# Editing a minibinder against kinesin light chain

A lone tryptophan sits in a mostly helical site on kinesin light chain from Rotaria sp. Silwood1, alongside a stretch of leucines and isoleucines with acidic residues at either end. This site is the target for a 64-residue minibinder, which meets it with helices 1 and 3. All structures and binding effects here are a model's informed guesses, not measurements.

Target sequence: MSDDNADITICYDALEYILSETHQYSSSLKWYEKSLVIKKKLFDPNDLHIVSRHNSIASLHLTNNDYNRALESYEKAFQILQRKYGDDHPRLAECYNNMAMVRKNQQQYREALNLYNKALSIYEKT

Starting binder: SRARRARMRAFVPVFLFIARRYGDPRLEELSERLGRTDDEATQERLFMAIFELIERIAEEIARR

This is the structural model for those sequences.
């Protein structure tokens, strides 16, 4: 069990390395999602490894100009961070900034500004 | 580039570790070839073959 967790993490690092080196972003999406299912079975649902995976999926969607799916993935990361840290943690502000950047790329500037202001509000409290 | 070669040198041992731990001689062979080649087209083909083998191993671990 602990050996299986170590082994699968090693495999994921290797797979992420290969995808980074070969720039095959579209073909990697199914694997990232399958990996997420496996990680949810192996780790606490609030584990930061799950957050990191959602952020990677979001970044991949953003690279493919699939803005709606990028936002969806960032929102999943946000929900985990919110459960783990509550509403006012800097990691949530980072996630608001990421979502705001996607909205800006969609030319949805009002929505982007709202998200940037949410990030700023968190930084002002800390 | 130099940074890519450095990263590859760090990760070829990871591929070999997986290959030897799961007894996959094809993965071991491809990983050794990757460590010896500087040809980018060959590297690309090896990366994709290695990816498929490691993905299968990861799926088998998950089914346990």
């Amino acid at each position: 069990m602990s050996d299986d967790n170590a082994d699968i993490t090693i495999c994921y690092d290797a797979l992420e390395y290969i995808l980074s080196e070969t720039h095959q972003y579209s073909s990697s999406l199914k694997w990232y999602e399958k990996s997420l299912v496996i990680k949810k079975k192996l780790f606490d649902p609030n584990d930061l490894h799950i957050v990191s995976r959602h952020n990677s999926i979001a970044s991949l969607h953003l690279t493919n100009n699939d803005y709606n799916r990028a936002l969806e993935s960032y929102e999943k990361a946000f929900q985990i961070l919110q459960r783990k840290y509550g509403d006012d943690h800097p990691r949530l502000a980072e996630c608001y900034n990421n979502m705001a950047m996607v909205r800006k790329n969609q030319q949805q500037y009002r929505e982007a500004l709202n998200l940037y202001n949410k990030a700023l509000s968190i930084y002002e409290k800390t | 580039s130099r940074a890519r070669r450095a990263r590859m040198r760090a990760f070829v041992p990871v591929f070999l570790f997986i290959a030897r731990r799961y007894g996959d001689p094809r993965l071991e062979e491809l990983s050794e070839r990757l460590g010896r080649t500087d040809d980018e087209a060959t590297q690309e083909r090896l990366f994709m073959a290695i990816f498929e083998l490691i993905e299968r191993i990861a799926e088998e671990i998950a089914r346990r």

Each trial edits the parent sequence, meaning the best binder so far, and is compared with it.

## Trial 1

In silico, R4->E + R64->Y should sharply lower affinity for the target. Binder R4 in helix 1 forms a salt bridge with target E21, and the terminal R64 forms one with target D4. The variant has no reliable pose. Losing positive charge beside these acids is a plausible cause, though neither edit is tested alone.

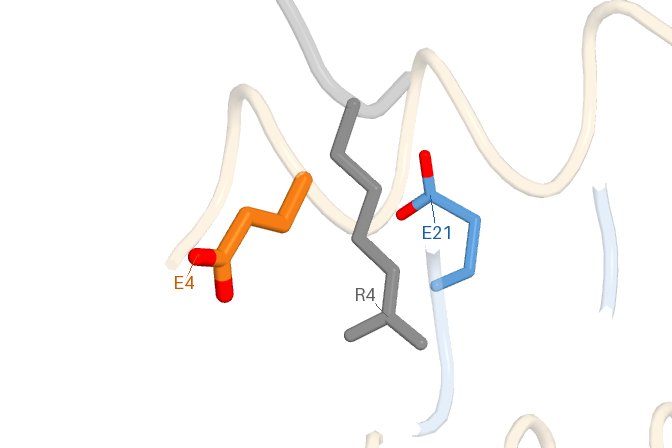
R4->E is overlaid on the parent's pose near target E21, with the old side chain gray, the new one orange and target residues blue. These views use one predicted model apiece and draw its polar contacts as dashes; the discussion ignores those that don't recur across predictions.

## Trial 2

Against the target, the A58->M + I61->M form is predicted to perform far worse than the parent sequence. In helix 3, A58 grazes target I8, C11 and Y12, while I61 rests against target D4, D7 and I8. The model cannot place the variant confidently, perhaps because the longer methionines do not fit.

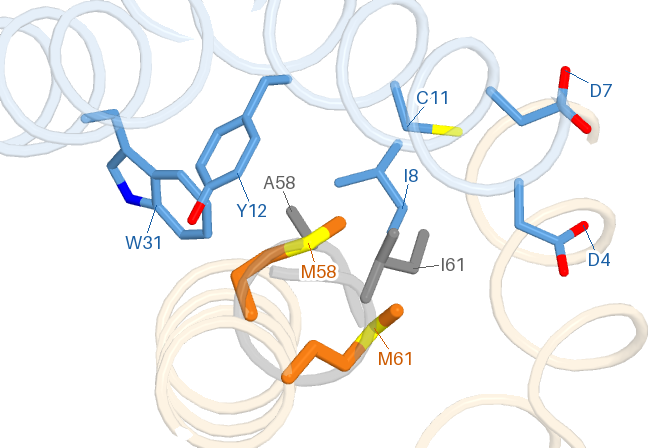
A58->M + I61->M is shown with target D4, D7, I8, C11 and Y12.

## Trial 3

In terms of predicted binding, A58->I is a step backward. Changing this position alone is enough to leave the pose uncertain. The light contact between alanine and target I8, C11 and Y12 may look like room to fill, but the space seems too tight for a branched side chain.

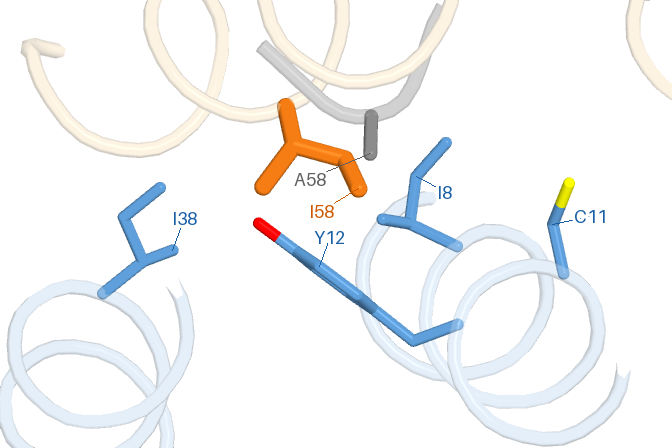
A58->I is shown with target I8, C11, Y12 and I38.

## Trial 4

The Y22->R + A62->G variant is expected to bind about as tightly as the parent sequence, which is retained. Binder Y22 in helix 1 lies against target D7 and hydrogen-bonds to it. Arginine keeps the packing and forms salt bridges with target D4 and D7, while binder R21 gains a pairing with target D3. Position 62 only brushes target I8 either way. The extra charge pairs bring no net gain, possibly because water competes for them.

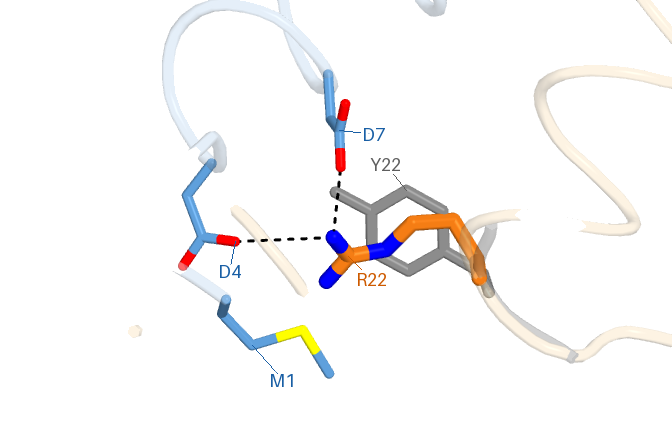
Y22->R is shown with target M1, D4 and D7.

## Trial 5

Per the model, M8->I + I57->K probably lowers affinity a great deal. Binder M8 in helix 1 just reaches target Y17, and I57 in helix 3 just reaches target C11. No dependable pose emerges. Such faint contacts hardly explain the loss, although branching at 8 or charge at 57 might disturb the binder's own packing.

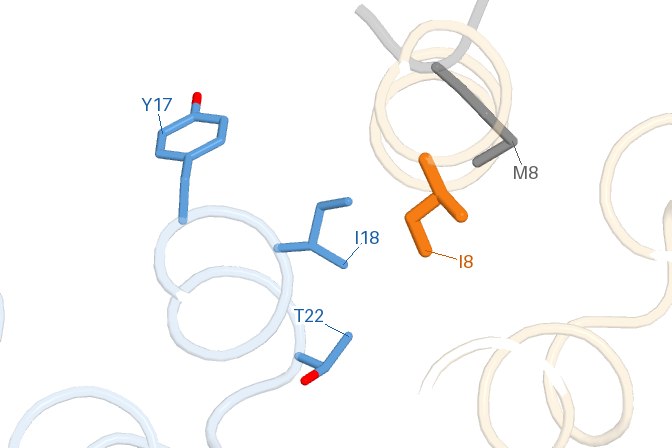
M8->I is shown with target Y17, I18 and T22.

## Trial 6

In silico, E55->I should leave affinity about unchanged, so the parent sequence stays. The helix 3 glutamate leans on target W31, and isoleucine touches both W31 and target L15. A hydrophobic side chain suits these neighbors, yet the nonpolar stem of glutamate may already do enough.

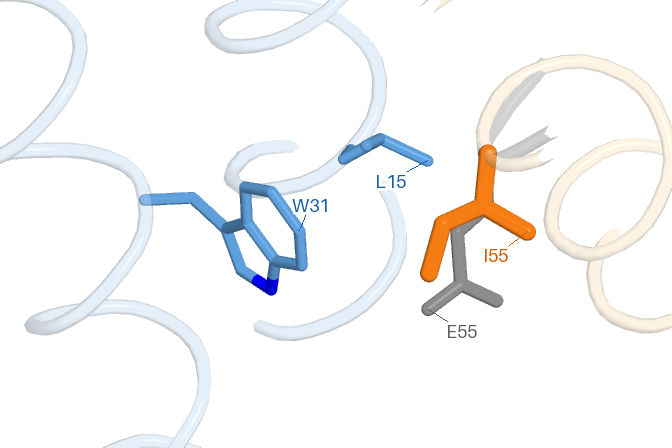
E55->I is shown with target L15 and W31.

## Trial 7

Against the target, the I54->L form is computed to perform worse than the parent sequence. Binder I54 in helix 3 fits against target C11 and L15. Leucine keeps L15 but trades C11 for target A14. The two side chains are isomers, so the loss suggests that shape matters here as well as hydrophobicity.

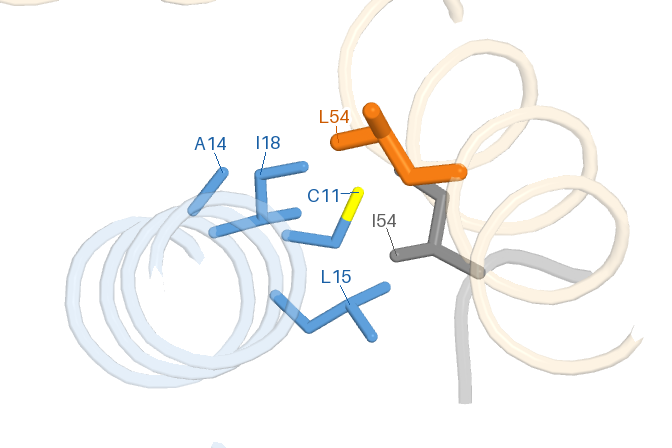
I54->L is shown with target C11, A14, L15 and I18.

## Trial 8

For modelled binding, R7->Y + I57->F is a large step backward. Tyrosine cannot reproduce the salt bridge from binder R7 to target E21, and phenylalanine adds bulk where I57 skims target C11. Either change could be responsible for the lack of a trustworthy pose.

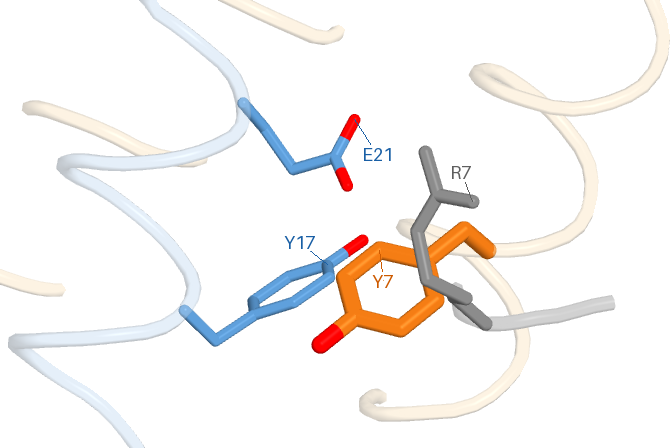
R7->Y is overlaid on the parent's pose near target Y17 and E21.

## Trial 9

The F51->V variant is predicted to bind far less tightly than the parent sequence. Binder F51 in helix 3 covers the hydrophobic patch formed by target L15, I18, L19 and W31. Valine is probably too short to span it, and the model finds no convincing pose.

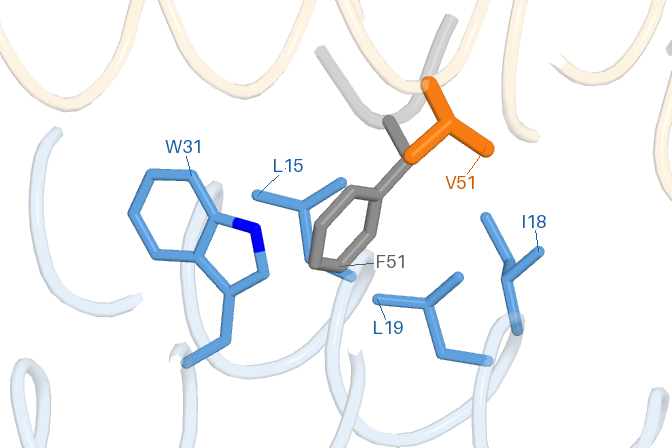
F51->V is shown with target L15, I18, L19 and W31.

## Trial 10

Per the model, F11->N probably boosts affinity, and the variant becomes the parent sequence. Binder F11 in helix 1 presses on target A14 and Y17, whereas the smaller, polar asparagine contacts only Y17. Reduced contact does not itself explain a gain. One possibility is that removing the ring lets the helices settle together more comfortably.

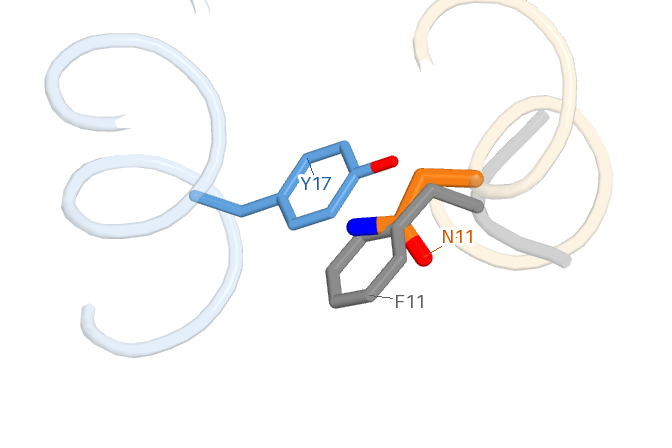
F11->N is shown with target Y17.

## Trial 11

In silico, A58->H should greatly lower affinity. In the current parent sequence, A58 sits against target Y12, and with histidine there the pose becomes unreliable. This agrees with the methionine and isoleucine variants and suggests that position 58 has little spare room.

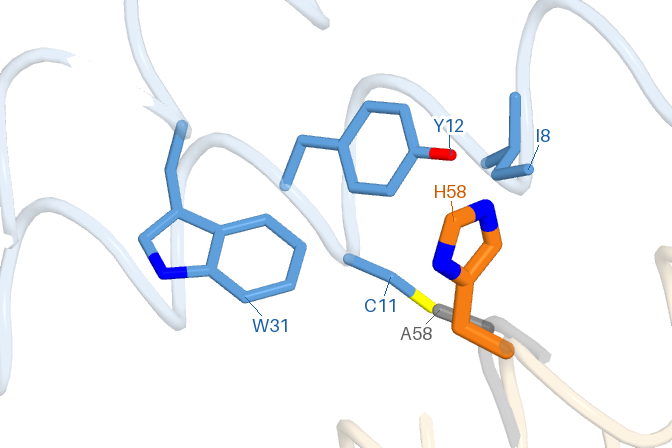
A58->H is overlaid on the parent's pose near target I8, C11, Y12 and W31.

## Trial 12

Against the target, the E55->R form is expected to perform on a par with the parent sequence and is not carried forward. Arginine lies against target L15 and W31, as glutamate now does, and binder R7 gains packing against target E21. Acidic, hydrophobic and basic residues all fare alike at 55, which implies that charge matters little there.

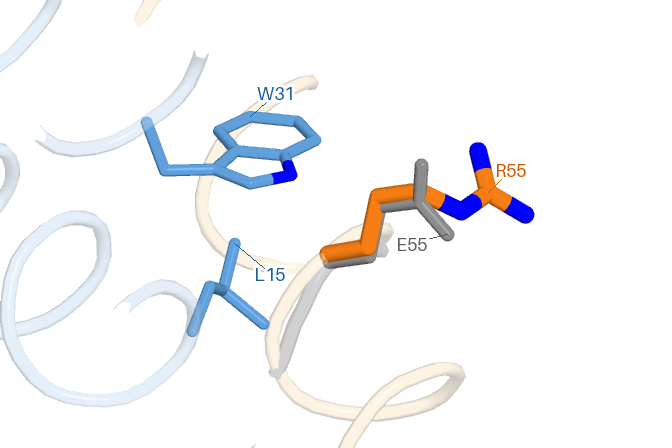
E55->R is shown with target L15 and W31.

## Trial 13

In terms of predicted binding, F17->W + E44->R is an improvement, and both edits enter the parent sequence. Binder F17 in helix 1 scarcely reaches target I10, but the larger tryptophan packs against it. In helix 3, E44 has no steady contact at this stage, while arginine rests on target T22 and hydrogen-bonds to its backbone.

Elsewhere, binder F15, M48 and I50 gain packing against target Y17, T22 and I18, respectively. Binder R4 loses a hydrogen bond to the backbone of target E21, and the R7 backbone loses one to target Y17. Fuller packing may outweigh those losses, but the credit cannot be divided between the edits.

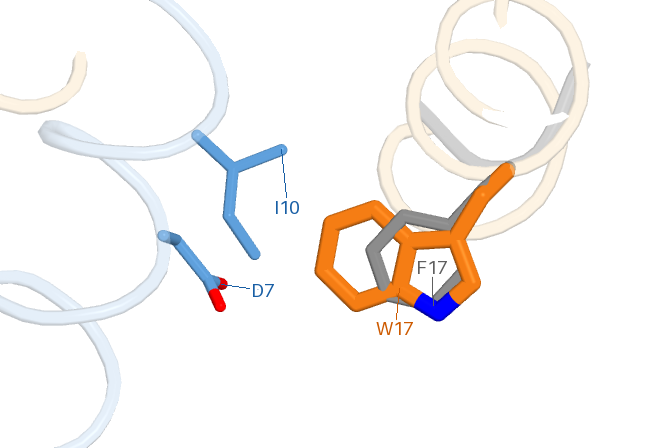
F17->W is shown with target D7 and I10.

## Trial 14

The F51->W variant is computed to bind less tightly than the parent sequence. Tryptophan keeps the contacts with target L15, I18, L19 and W31 and adds a hydrogen bond to the L15 backbone, so the contacts alone do not explain the drop. Together with the valine result, it suggests a patch best matched by a ring of phenylalanine's size.

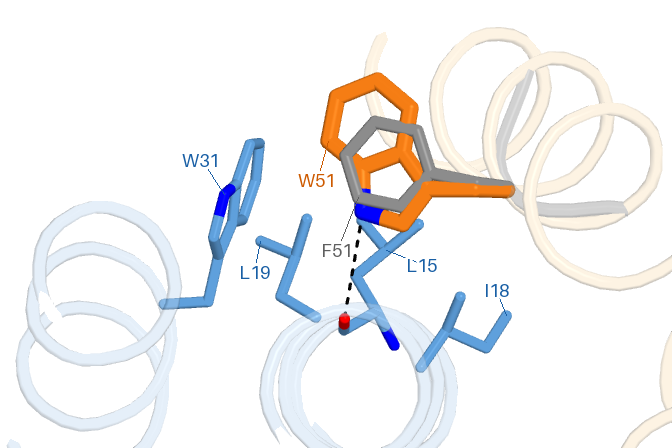
F51->W is shown with target L15, I18, L19 and W31.

## Trial 15

Per the model, F15->Y + I18->V probably lowers affinity. In helix 1, tyrosine at 15 keeps target A14 and I18 but loses target Y17. The shorter valine at binder position 18 keeps target C11 but loses I10. Binder R7 gains contacts with target Y17 and E21, yet binder F47, M48 and I50 each lose some packing. The pair appears to loosen the hydrophobic center of the interface.

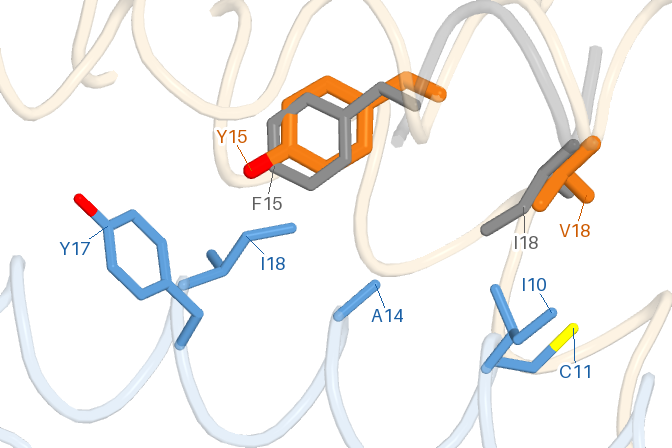
F15->Y + I18->V is shown with target I10, C11, A14, Y17 and I18.

## Trial 16

In silico, Y22->K should lower affinity. Lysine still lies against target D7 and replaces the tyrosine's hydrogen bond with a salt bridge. Farther away, target Y17 gains a hydrogen bond to the binder R7 backbone but loses packing from binder F15 and F47, and binder R44 loses its hydrogen bond to target T22. As with arginine at 22, added charge brings no benefit, and here the binder may sit less snugly.

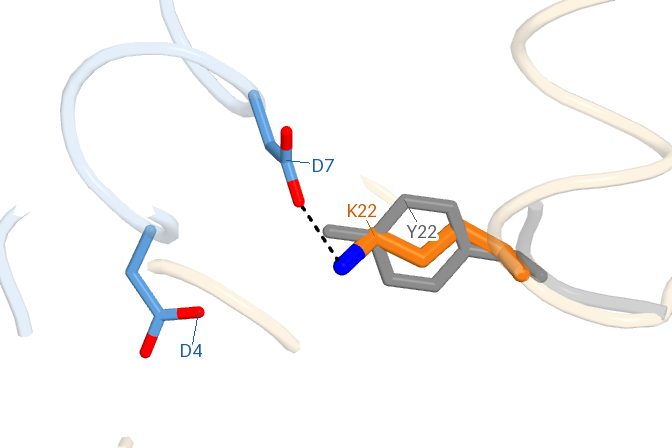
Y22->K is shown with target D4 and D7.

## Trial 17

Against the target, the R4->Q + R21->F form is predicted to perform worse than the parent sequence. Binder R4 gives up its salt bridge to target E21, and glutamine only grazes E21 and H23. Binder R21 gives up its pairing with target D3 and D7, and phenylalanine hardly meets D7. Packing against target Y17 and T22 also thins. Neutral side chains seem a poor match for these acids, though the edits are not separated.

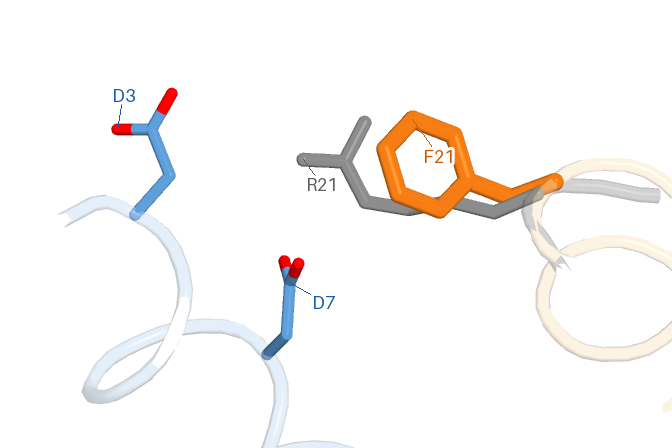
R21->F is shown with target D3 and D7.

## Trial 18

For modelled binding, A62->L is a step backward. Alanine near the end of helix 3 lightly touches target I8, and leucine packs against it. The added contact does not explain the loss. Crowding is possible, which would fit the tolerance of glycine here in trial 4.

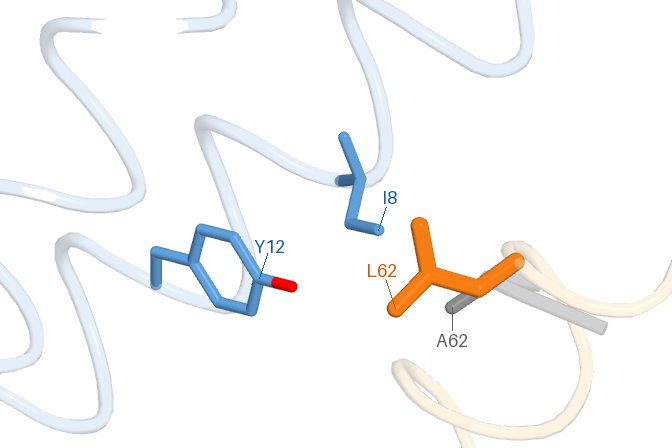
A62->L is shown with target I8 and Y12.

## The resulting design

The best design comes from trial 13 and carries F11->N + F17->W + E44->R. It is predicted to bind far better than the starting binder, with a confidently modelled interface.

Final binder: SRARRARMRANVPVFLWIARRYGDPRLEELSERLGRTDDEATQRRLFMAIFELIERIAEEIARR

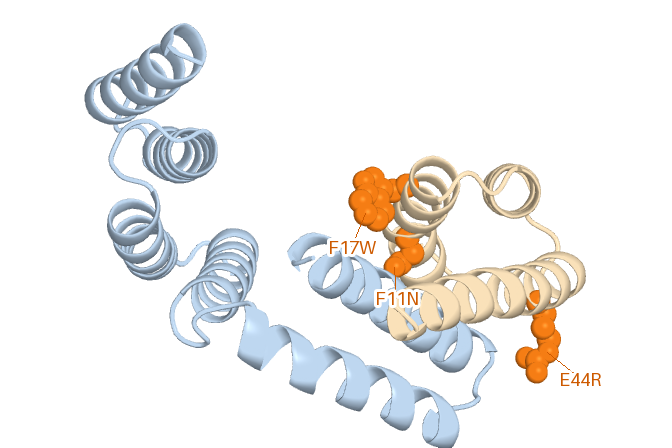
The final complex shows the target in pale blue, the binder in pale orange and the changed side chains as orange spheres.

## What this target wants

The predictions favor a closely fitted hydrophobic center. Binder F51 covers target L15, I18, L19 and W31, and I54 meets target C11 and L15, with binder F15, I18, F47, I50 and I61 packing around them. Asparagine is preferred to phenylalanine at binder position 11. Tryptophan at 17 and arginine at 44 are favored as a pair, reaching target I10 and T22.

At the acidic ends, the predictions support keeping binder R4 and R7 opposite target E21, and R21 opposite target D3 and D7, although these arginines are changed only in paired edits. Tyrosine at binder position 22 suits target D7 better than lysine does, while position 55 accepts varied chemistry.

The changes to avoid are added bulk at binder positions 58 and 62, a smaller or larger side chain at 51, and leucine at 54. An extra modelled contact is not, by itself, a sign of better predicted binding.